Biochemist: What surface does this minibinder cover on its target, a transcriptional repressor from a Geminicoccaceae bacterium?

Structural biologist: A mostly helical patch, bordered by strands and loops, that mixes aromatic rings and prolines with charged side chains. Structures and binding effects here are all computed, with nothing measured.

Biochemist: The target sequence is MARRDMRKGSAADEERGLRSAELHCAGQGLSLTPLRRRVLEIVLAAGRPVGAYDIIAELARERGKTAPPTVYRALDFLASARLIHKVHSLNAWLACSLDGDECGDERRHTAELLICRSCGSARELVDDGLRRQIQETARAVGFLADGIVLEVQGLCLDCR

The starting binder is PSRRRLERLMEELIDEIEDILDEIFEEIFDELIKEASGKDGGDDKGGKKIADELMERLYRMYKQIREFLKKQIKEIIEKLA

Modelled complex:
């Protein structure tokens, strides 16, 4: 019962997310090296935004010293491959939900997140109308928007 | 020809510079992590947040230095060839 209620960070969810990431990388001609894969696993297992300090500490327990620049390069790769999102307000990373990425829009993937300021949970905000309105507003002032970063602070259902 | 030799020497120079940068930044990062973990008498969430901020700034500097050097070396090769 409790394991089913804690789906985020479950072993089944992690395996499914990792398998999807491997398929995504293979389809894009990208290399998901062992380190990149392990960093992604750590972010997936956290189930919430996780900072670089904690990622480096987890790697050190398993494989000995891991150079922080190498970890940051792995995070840059995973973010550019759209497998994780940078949560700027928390200086942390969150695994991308592939279900939310299937929107069928030819447009670029956007980083729009809802962040609970109490428990630190985060989830992707998927709303084509909001994204379209922001782009239209930018266009009206002569700005071509080719990326949106939006972080909404608040309280999740459990913390309100 | 001299262009091919110059390109090989510049690639070797870039590799050496990157190795030196990696070593320097690894030492700085190691000290930051050690200090953040070694200050645990109680809640140390502030230490981890500061360490994350400093590490990200250092990594950003590392990237900027690396990219700048590669660009300058590439321009030198183009002028000499």
């Amino acid at each position: 019962m409790a394991r089913r209620d804690m789906r985020k960070g479950s072993a089944a969810d992690e395996e499914r997310g990792l398998r999807s990431a491997e398929l995504h990388c293979a389809g894009q001609g990208l290399s998901l090296t062992p380190l990149r894969r392990r960093v992604l696993e750590i972010v997936l297992a956290a189930g919430r935004p996780v900072g670089a300090y904690d990622i480096i500490a987890e790697l050190a327990r398993e494989r000995g010293k891991t150079a922080p620049p190498t970890v940051y390069r792995a995070l840059d790769f995973l973010a550019s491959a759209r497998l994780i999102h940078k949560v700027h307000s928390l200086n942390a990373w969150l695994a991308c939900s592939l279900d939310g990425d299937e929107c069928g829009d030819e447009r670029r993937h956007t980083a729009e997140l809802l962040i609970c300021r109490s428990c630190g949970s985060a989830r992707e905000l998927v709303d084509d109308g909001l994204r379209r309105q922001i782009q239209e507003t930018a266009r009206a002032v002569g700005f071509l928007a080719d990326g949106i970063v939006l972080e909404v602070q608040g309280l999740c259902l459990d913390c309100r | 020809p001299s262009r091919r030799r110059l390109e090989r020497l510049m690639e070797e120079l870039i590799d050496e510079i990157e190795d030196i940068l990696d070593e320097i930044f690894e030492e700085i990062f190691d000290e930051l992590i050690k200090e953040a973990s070694g200050k645990d008498g109680g809640d140390d969430k502030g230490g981890k947040k500061i360490a994350d901020e400093l590490m990200e700034r250092l990594y950003r500097m590392y990237k900027q230095i690396r990219e700048f050097l590669k660009k300058q070396i590439k321009e030198i090769i183009e002028k000499l060839a």

What does Tyr59→Trp + Tyr62→Asp do to the binder?

Structural biologist: Tyr59 lies against the target's Pro69, Tyr72 and Arg73 and hydrogen-bonds to its Asp76; Tyr62 hydrogen-bonds to Arg73. The variant is predicted to be neutral and is not kept. Trp59 preserves those contacts while Asp62 has no steady partner, suggesting that the bond from 62 is dispensable.

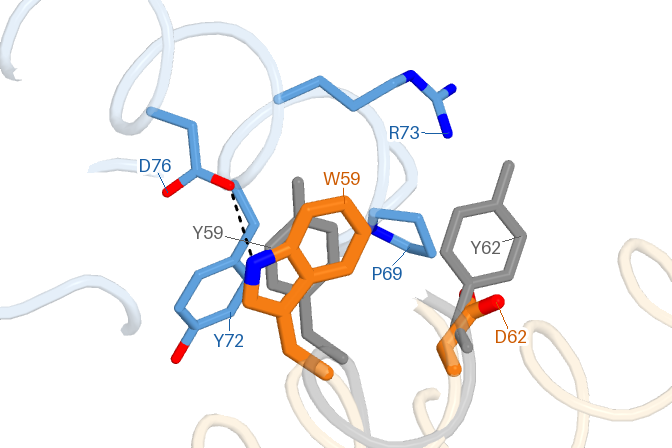
Tyr59→Trp + Tyr62→Asp near Pro69, Tyr72, Arg73 and Asp76, with old side chains gray, new ones orange and target residues blue. Each close-up shows one of several predicted models, with close polar atoms joined by dashes; the discussion ignores those that don't recur across predictions.

Biochemist: And Ser37→Pro + Tyr59→Asp?

Structural biologist: Ser37 makes a backbone hydrogen bond to the target's Tyr53, and Tyr59 occupies the site just described. This ranks lower. Pro37 loses the bond, and Asp59 packs only against Tyr72, near the target's Asp76. Lost aromatic surface and charge repulsion probably both hurt.

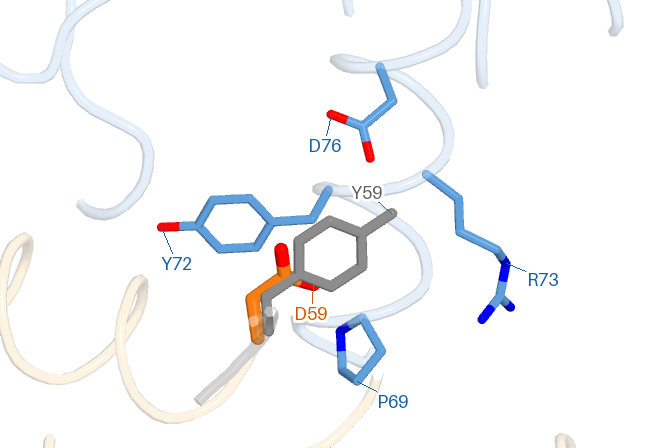
Tyr59→Asp beside the target's Pro69, Tyr72, Arg73 and Asp76.

Biochemist: What about Glu53→Arg + Glu56→Arg?

Structural biologist: Glu53 grazes the target's Asn91; Glu56 hydrogen-bonds to it and forms a salt bridge with Lys86. The pair is predicted to destabilize the complex. Both Asn91 contacts persist, but Arg56 puts a positive charge beside Lys86, the likely problem.

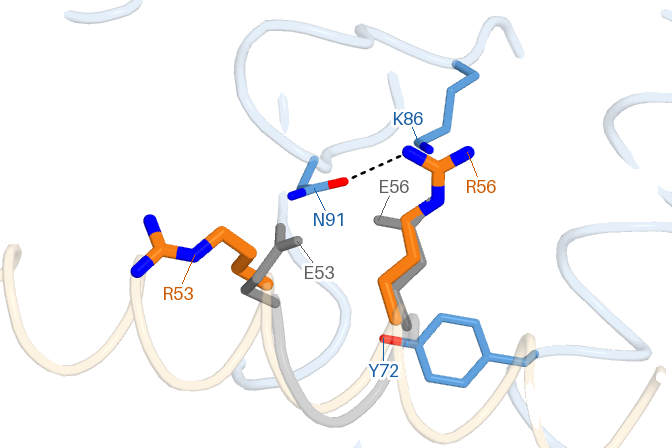
Glu53→Arg + Glu56→Arg with the target's Tyr72, Lys86 and Asn91.

Biochemist: How does Asp30→Glu + Tyr62→His fare?

Structural biologist: Asp30 only brushes the target's Pro68, and Tyr62 bonds to Arg73. The ranking is about level, so the start remains the best design so far. The longer Glu30 reaches Lys65 for a salt bridge, while His62 scarcely meets Arg73. These changes may cancel, or both may matter little.

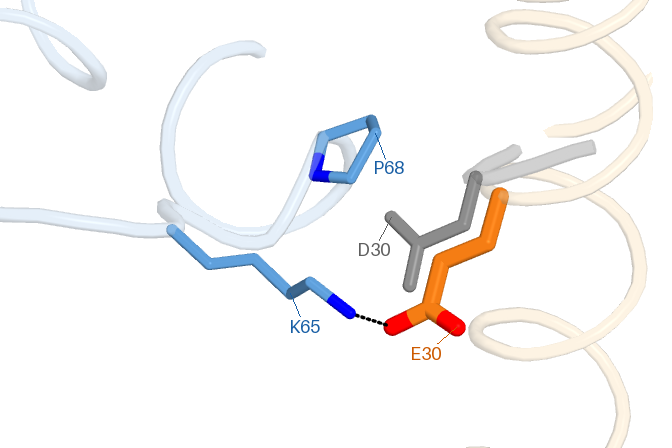
Asp30→Glu near the target's Lys65 and Pro68.

Biochemist: Suppose we take Asp52→Leu + Glu53→His.

Structural biologist: The binder's Asp52 hydrogen-bonds to the target's Tyr53 backbone and has a backbone bond with Asn91, which Glu53 grazes. The variant is predicted to diminish binding. Leu52 rests on the target's Gly51 and Ala52 without either bond, His53 stays peripheral, and the binder's Met55 loses some packing. Leucine's inability to accept hydrogen bonds may explain the decline.

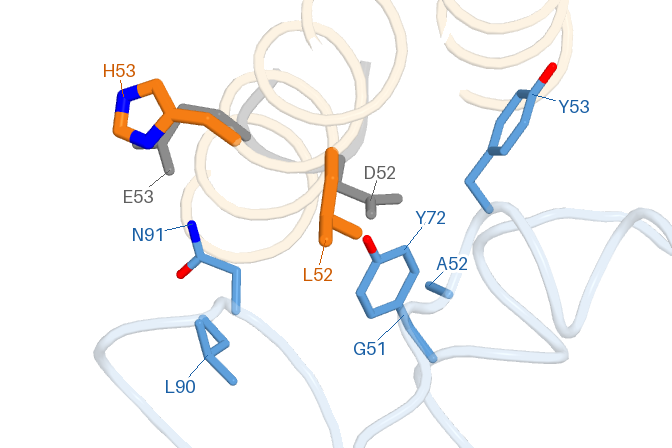
Asp52→Leu + Glu53→His near the target's Gly51, Ala52, Tyr53 and Asn91.

Biochemist: What happens with Lys48→Arg + Arg66→Tyr?

Structural biologist: Lys48 packs against the target's Tyr53 and Asp54, pairing with the latter's charge; Arg66 has no stable contact. This is predicted to stabilize the complex and becomes the best design so far. Arg48 retains the salt bridge and Tyr53 packing, Tyr66 stays unengaged, and the binder's Glu18 gains a salt bridge to Arg73. Arginine's flat tip may suit a neighboring ring and carboxylate, though neither replacement is isolated.

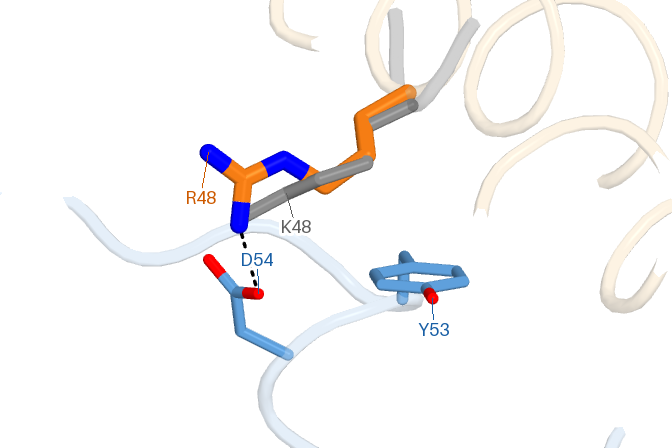
Lys48→Arg beside the target's Tyr53 and Asp54.

Biochemist: From there, Asp30→Thr + Ala36→Val?

Structural biologist: In this design Asp30 pairs with the target's Lys65, and Ala36 touches Tyr53. The predicted effect is neutral, and neither is adopted. Thr30 hardly reaches Lys65 and Val36 has no steady contact, so both original interactions seem expendable.

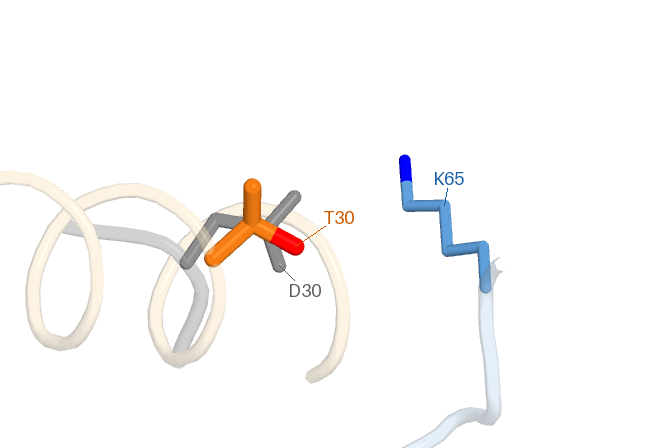
Asp30→Thr near the target's Lys65.

Biochemist: And Glu18→Tyr + Arg48→Asn?

Structural biologist: Glu18 forms a salt bridge with the target's Arg73, and Arg48 with Asp54 while leaning on Tyr53. The combination is predicted to be deleterious. Tyr18 finds no partner; Asn48 still touches Tyr53 but offers Asp54 only a hydrogen bond. Giving up the charge pairing probably accounts for it.

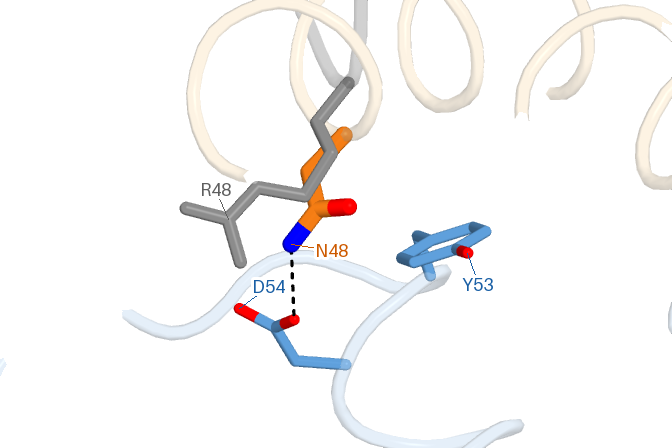
Arg48→Asn with the target's Tyr53 and Asp54.

Biochemist: What comes of Phe29→Arg + Glu56→Gln?

Structural biologist: Phe29 covers the target's Pro68 and Pro69, while Glu56 engages Lys86 and Asn91. This ranks far lower. The binder cannot be placed reliably, so contacts offer no explanation. Plausibly, arginine suits the nonpolar prolines poorly and glutamine lacks the charge to pair with Lys86.

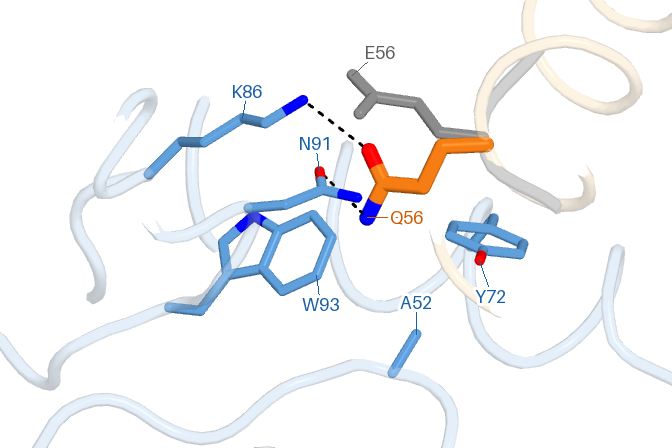
Glu56→Gln near the target's Tyr72, Lys86, Asn91 and Trp93.

Biochemist: How about Ile33→Glu + Ser37→Ile?

Structural biologist: Ile33 packs against the target's Tyr53, which Ser37 only skims in this design. Together they are predicted to diminish binding. Both new side chains touch Tyr53, and Glu33 hydrogen-bonds to it, but the binder's Phe29 loses Pro69 and its Ala36 loses Tyr53. The helix may sit less snugly.

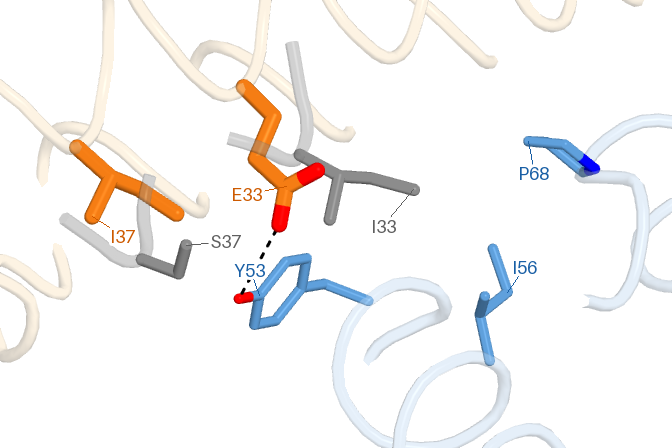
Ile33→Glu + Ser37→Ile around the target's Tyr53, Ile56 and Pro68.

Biochemist: What of Glu18→Ser + Glu26→Asp?

Structural biologist: These glutamates form salt bridges with the target's Arg73 and Lys65, respectively. The variant ranks lower. Ser18 makes no lasting contact, and Asp26 merely brushes Ala67 and the prolines. The shorter side chains apparently cannot reach their former partners.

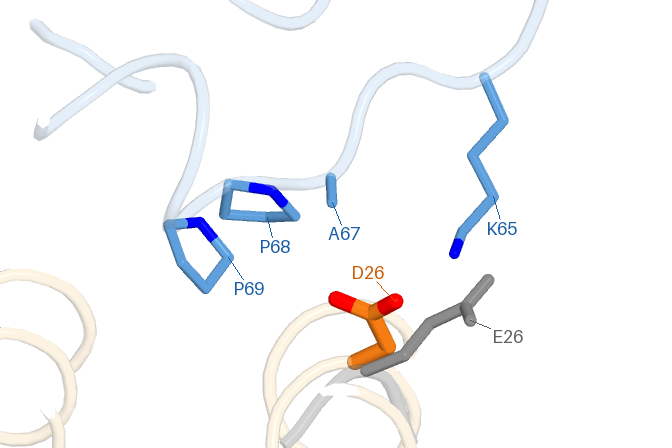
Glu26→Asp near the target's Lys65, Ala67, Pro68 and Pro69.

Biochemist: And Phe29→Met + Glu53→Ala?

Structural biologist: Phe29 sits on the target's Pro68 and Pro69; Glu53 is at the fringe, by Asn91. The pair is predicted to boost binding and is carried forward. Met29 covers the same prolines and Ala53 remains marginal, while the binder's Asp52 and Glu56 lose their bonds to Asn91. Flexible methionine may fit better, but the contacts don't establish why.

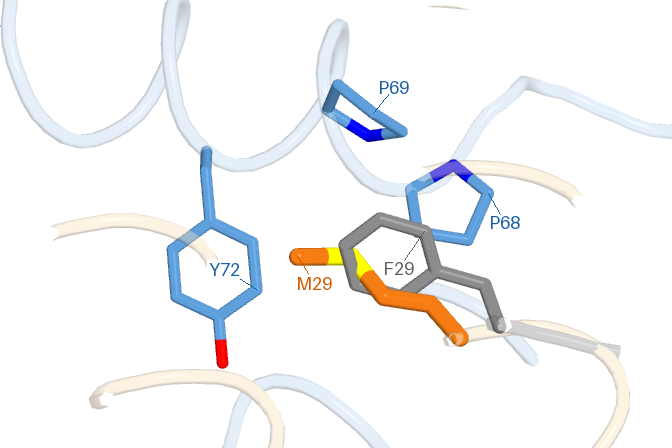
Phe29→Met with the target's Pro68, Pro69 and Tyr72.

Biochemist: What does Glu31→Ala + Ile50→Lys do?

Structural biologist: Neither original residue touches the target steadily. The ranking is essentially unchanged, and the variant is set aside. The new residues also stay clear, which probably explains the indifference.

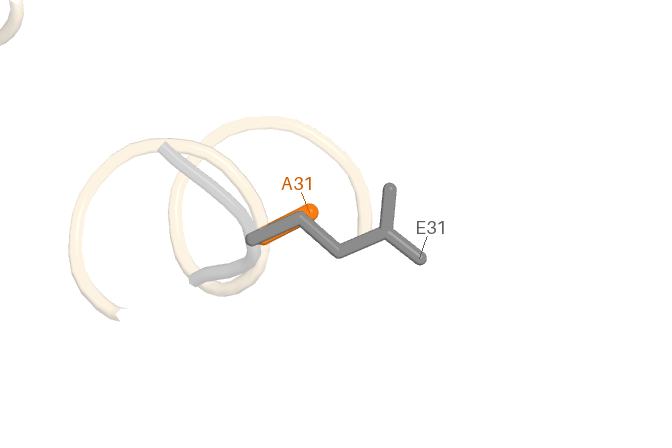
Glu31→Ala, with no target residue near enough to draw.

Biochemist: Consider Tyr62→Gln + Lys63→Arg.

Structural biologist: Tyr62 hydrogen-bonds to the target's Arg73, and Lys63 pairs with Asp76. This is predicted to be beneficial, giving a new best design so far. Gln62 packs against Pro69, the binder's Arg60 takes over the Asp76 salt bridge, and its Asp52 regains the Asn91 bond. Arg63 lies near the like-charged Arg73, so the gain may come from the overall rearrangement.

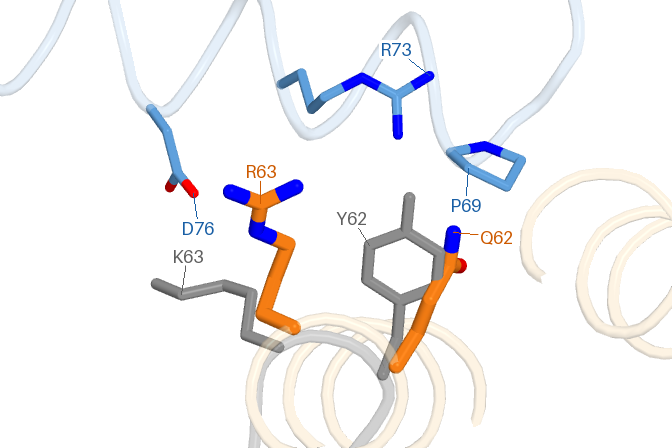
Tyr62→Gln + Lys63→Arg beside the target's Pro69, Arg73 and Asp76.

Biochemist: What about Ser37→Lys + Ala51→Ser?

Structural biologist: Here Ser37 has its backbone bond to the target's Tyr53, while Ala51 has no regular partner. The variant is predicted to destabilize the complex. Both new residues only graze Tyr53, and the binder's Asp52 again loses Asn91. The missing bonds could be responsible, as could serine's weaker helix preference at 51.

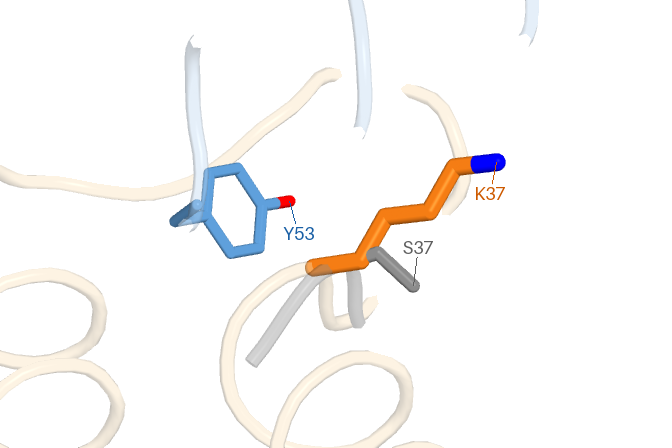
Ser37→Lys near the target's Tyr53.

Biochemist: And Ala51→Ser + Gln62→Tyr?

Structural biologist: Ala51 stands clear of the target, and Gln62 rests on its Pro69. This ranks much lower. Neither new residue holds a contact, and the binder's Glu26 and Met29 lose Pro69, although its Phe25 gains it. Tyrosine served at 62 earlier, so it may fit poorly only in this context, or Ser51 may contribute.

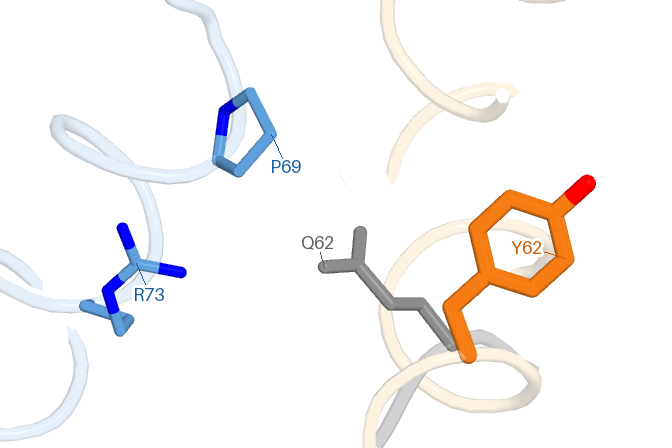
Gln62→Tyr beside the target's Pro69 and Arg73.

Biochemist: Which design is best overall?

Structural biologist: The one carrying Phe29→Met + Lys48→Arg + Glu53→Ala + Tyr62→Gln + Lys63→Arg + Arg66→Tyr. It ranks far above the start, with a confidently predicted interface.

Its sequence is PSRRRLERLMEELIDEIEDILDEIFEEIMDELIKEASGKDGGDDKGGRKIADALMERLYRMQRQIYEFLKKQIKEIIEKLA

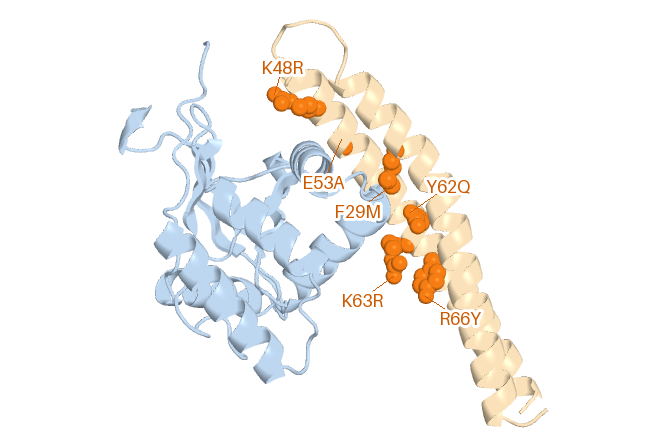
The final complex, with the target pale blue, the binder pale orange and side chains differing from the start as orange spheres.

Biochemist: So what does this target want from a binder?

Structural biologist: The predictions favor nonpolar packing ringed by complementary charges, though paired replacements leave individual credit uncertain. That means binder Met29 on the target's prolines, Ile33 and Met55 against its Tyr53 and Ile56, and a large aromatic at 59 by Tyr72, Arg73 and Asp76. Around these, they favor binder Glu18 and Asp22 facing Arg73, Glu26 facing Lys65, Glu56 facing Lys86, Arg48 facing Asp54 and Arg60 facing Asp76. Ser37 and Asp52 supply hydrogen bonds to the target's Tyr53, and Gln62 fits against Pro69.

They disfavor variants that put charge at binder positions 29, 33 or 59, remove the acid at 18, 52 or 56, shorten 26 or 48, replace Ser37, or put serine at 51.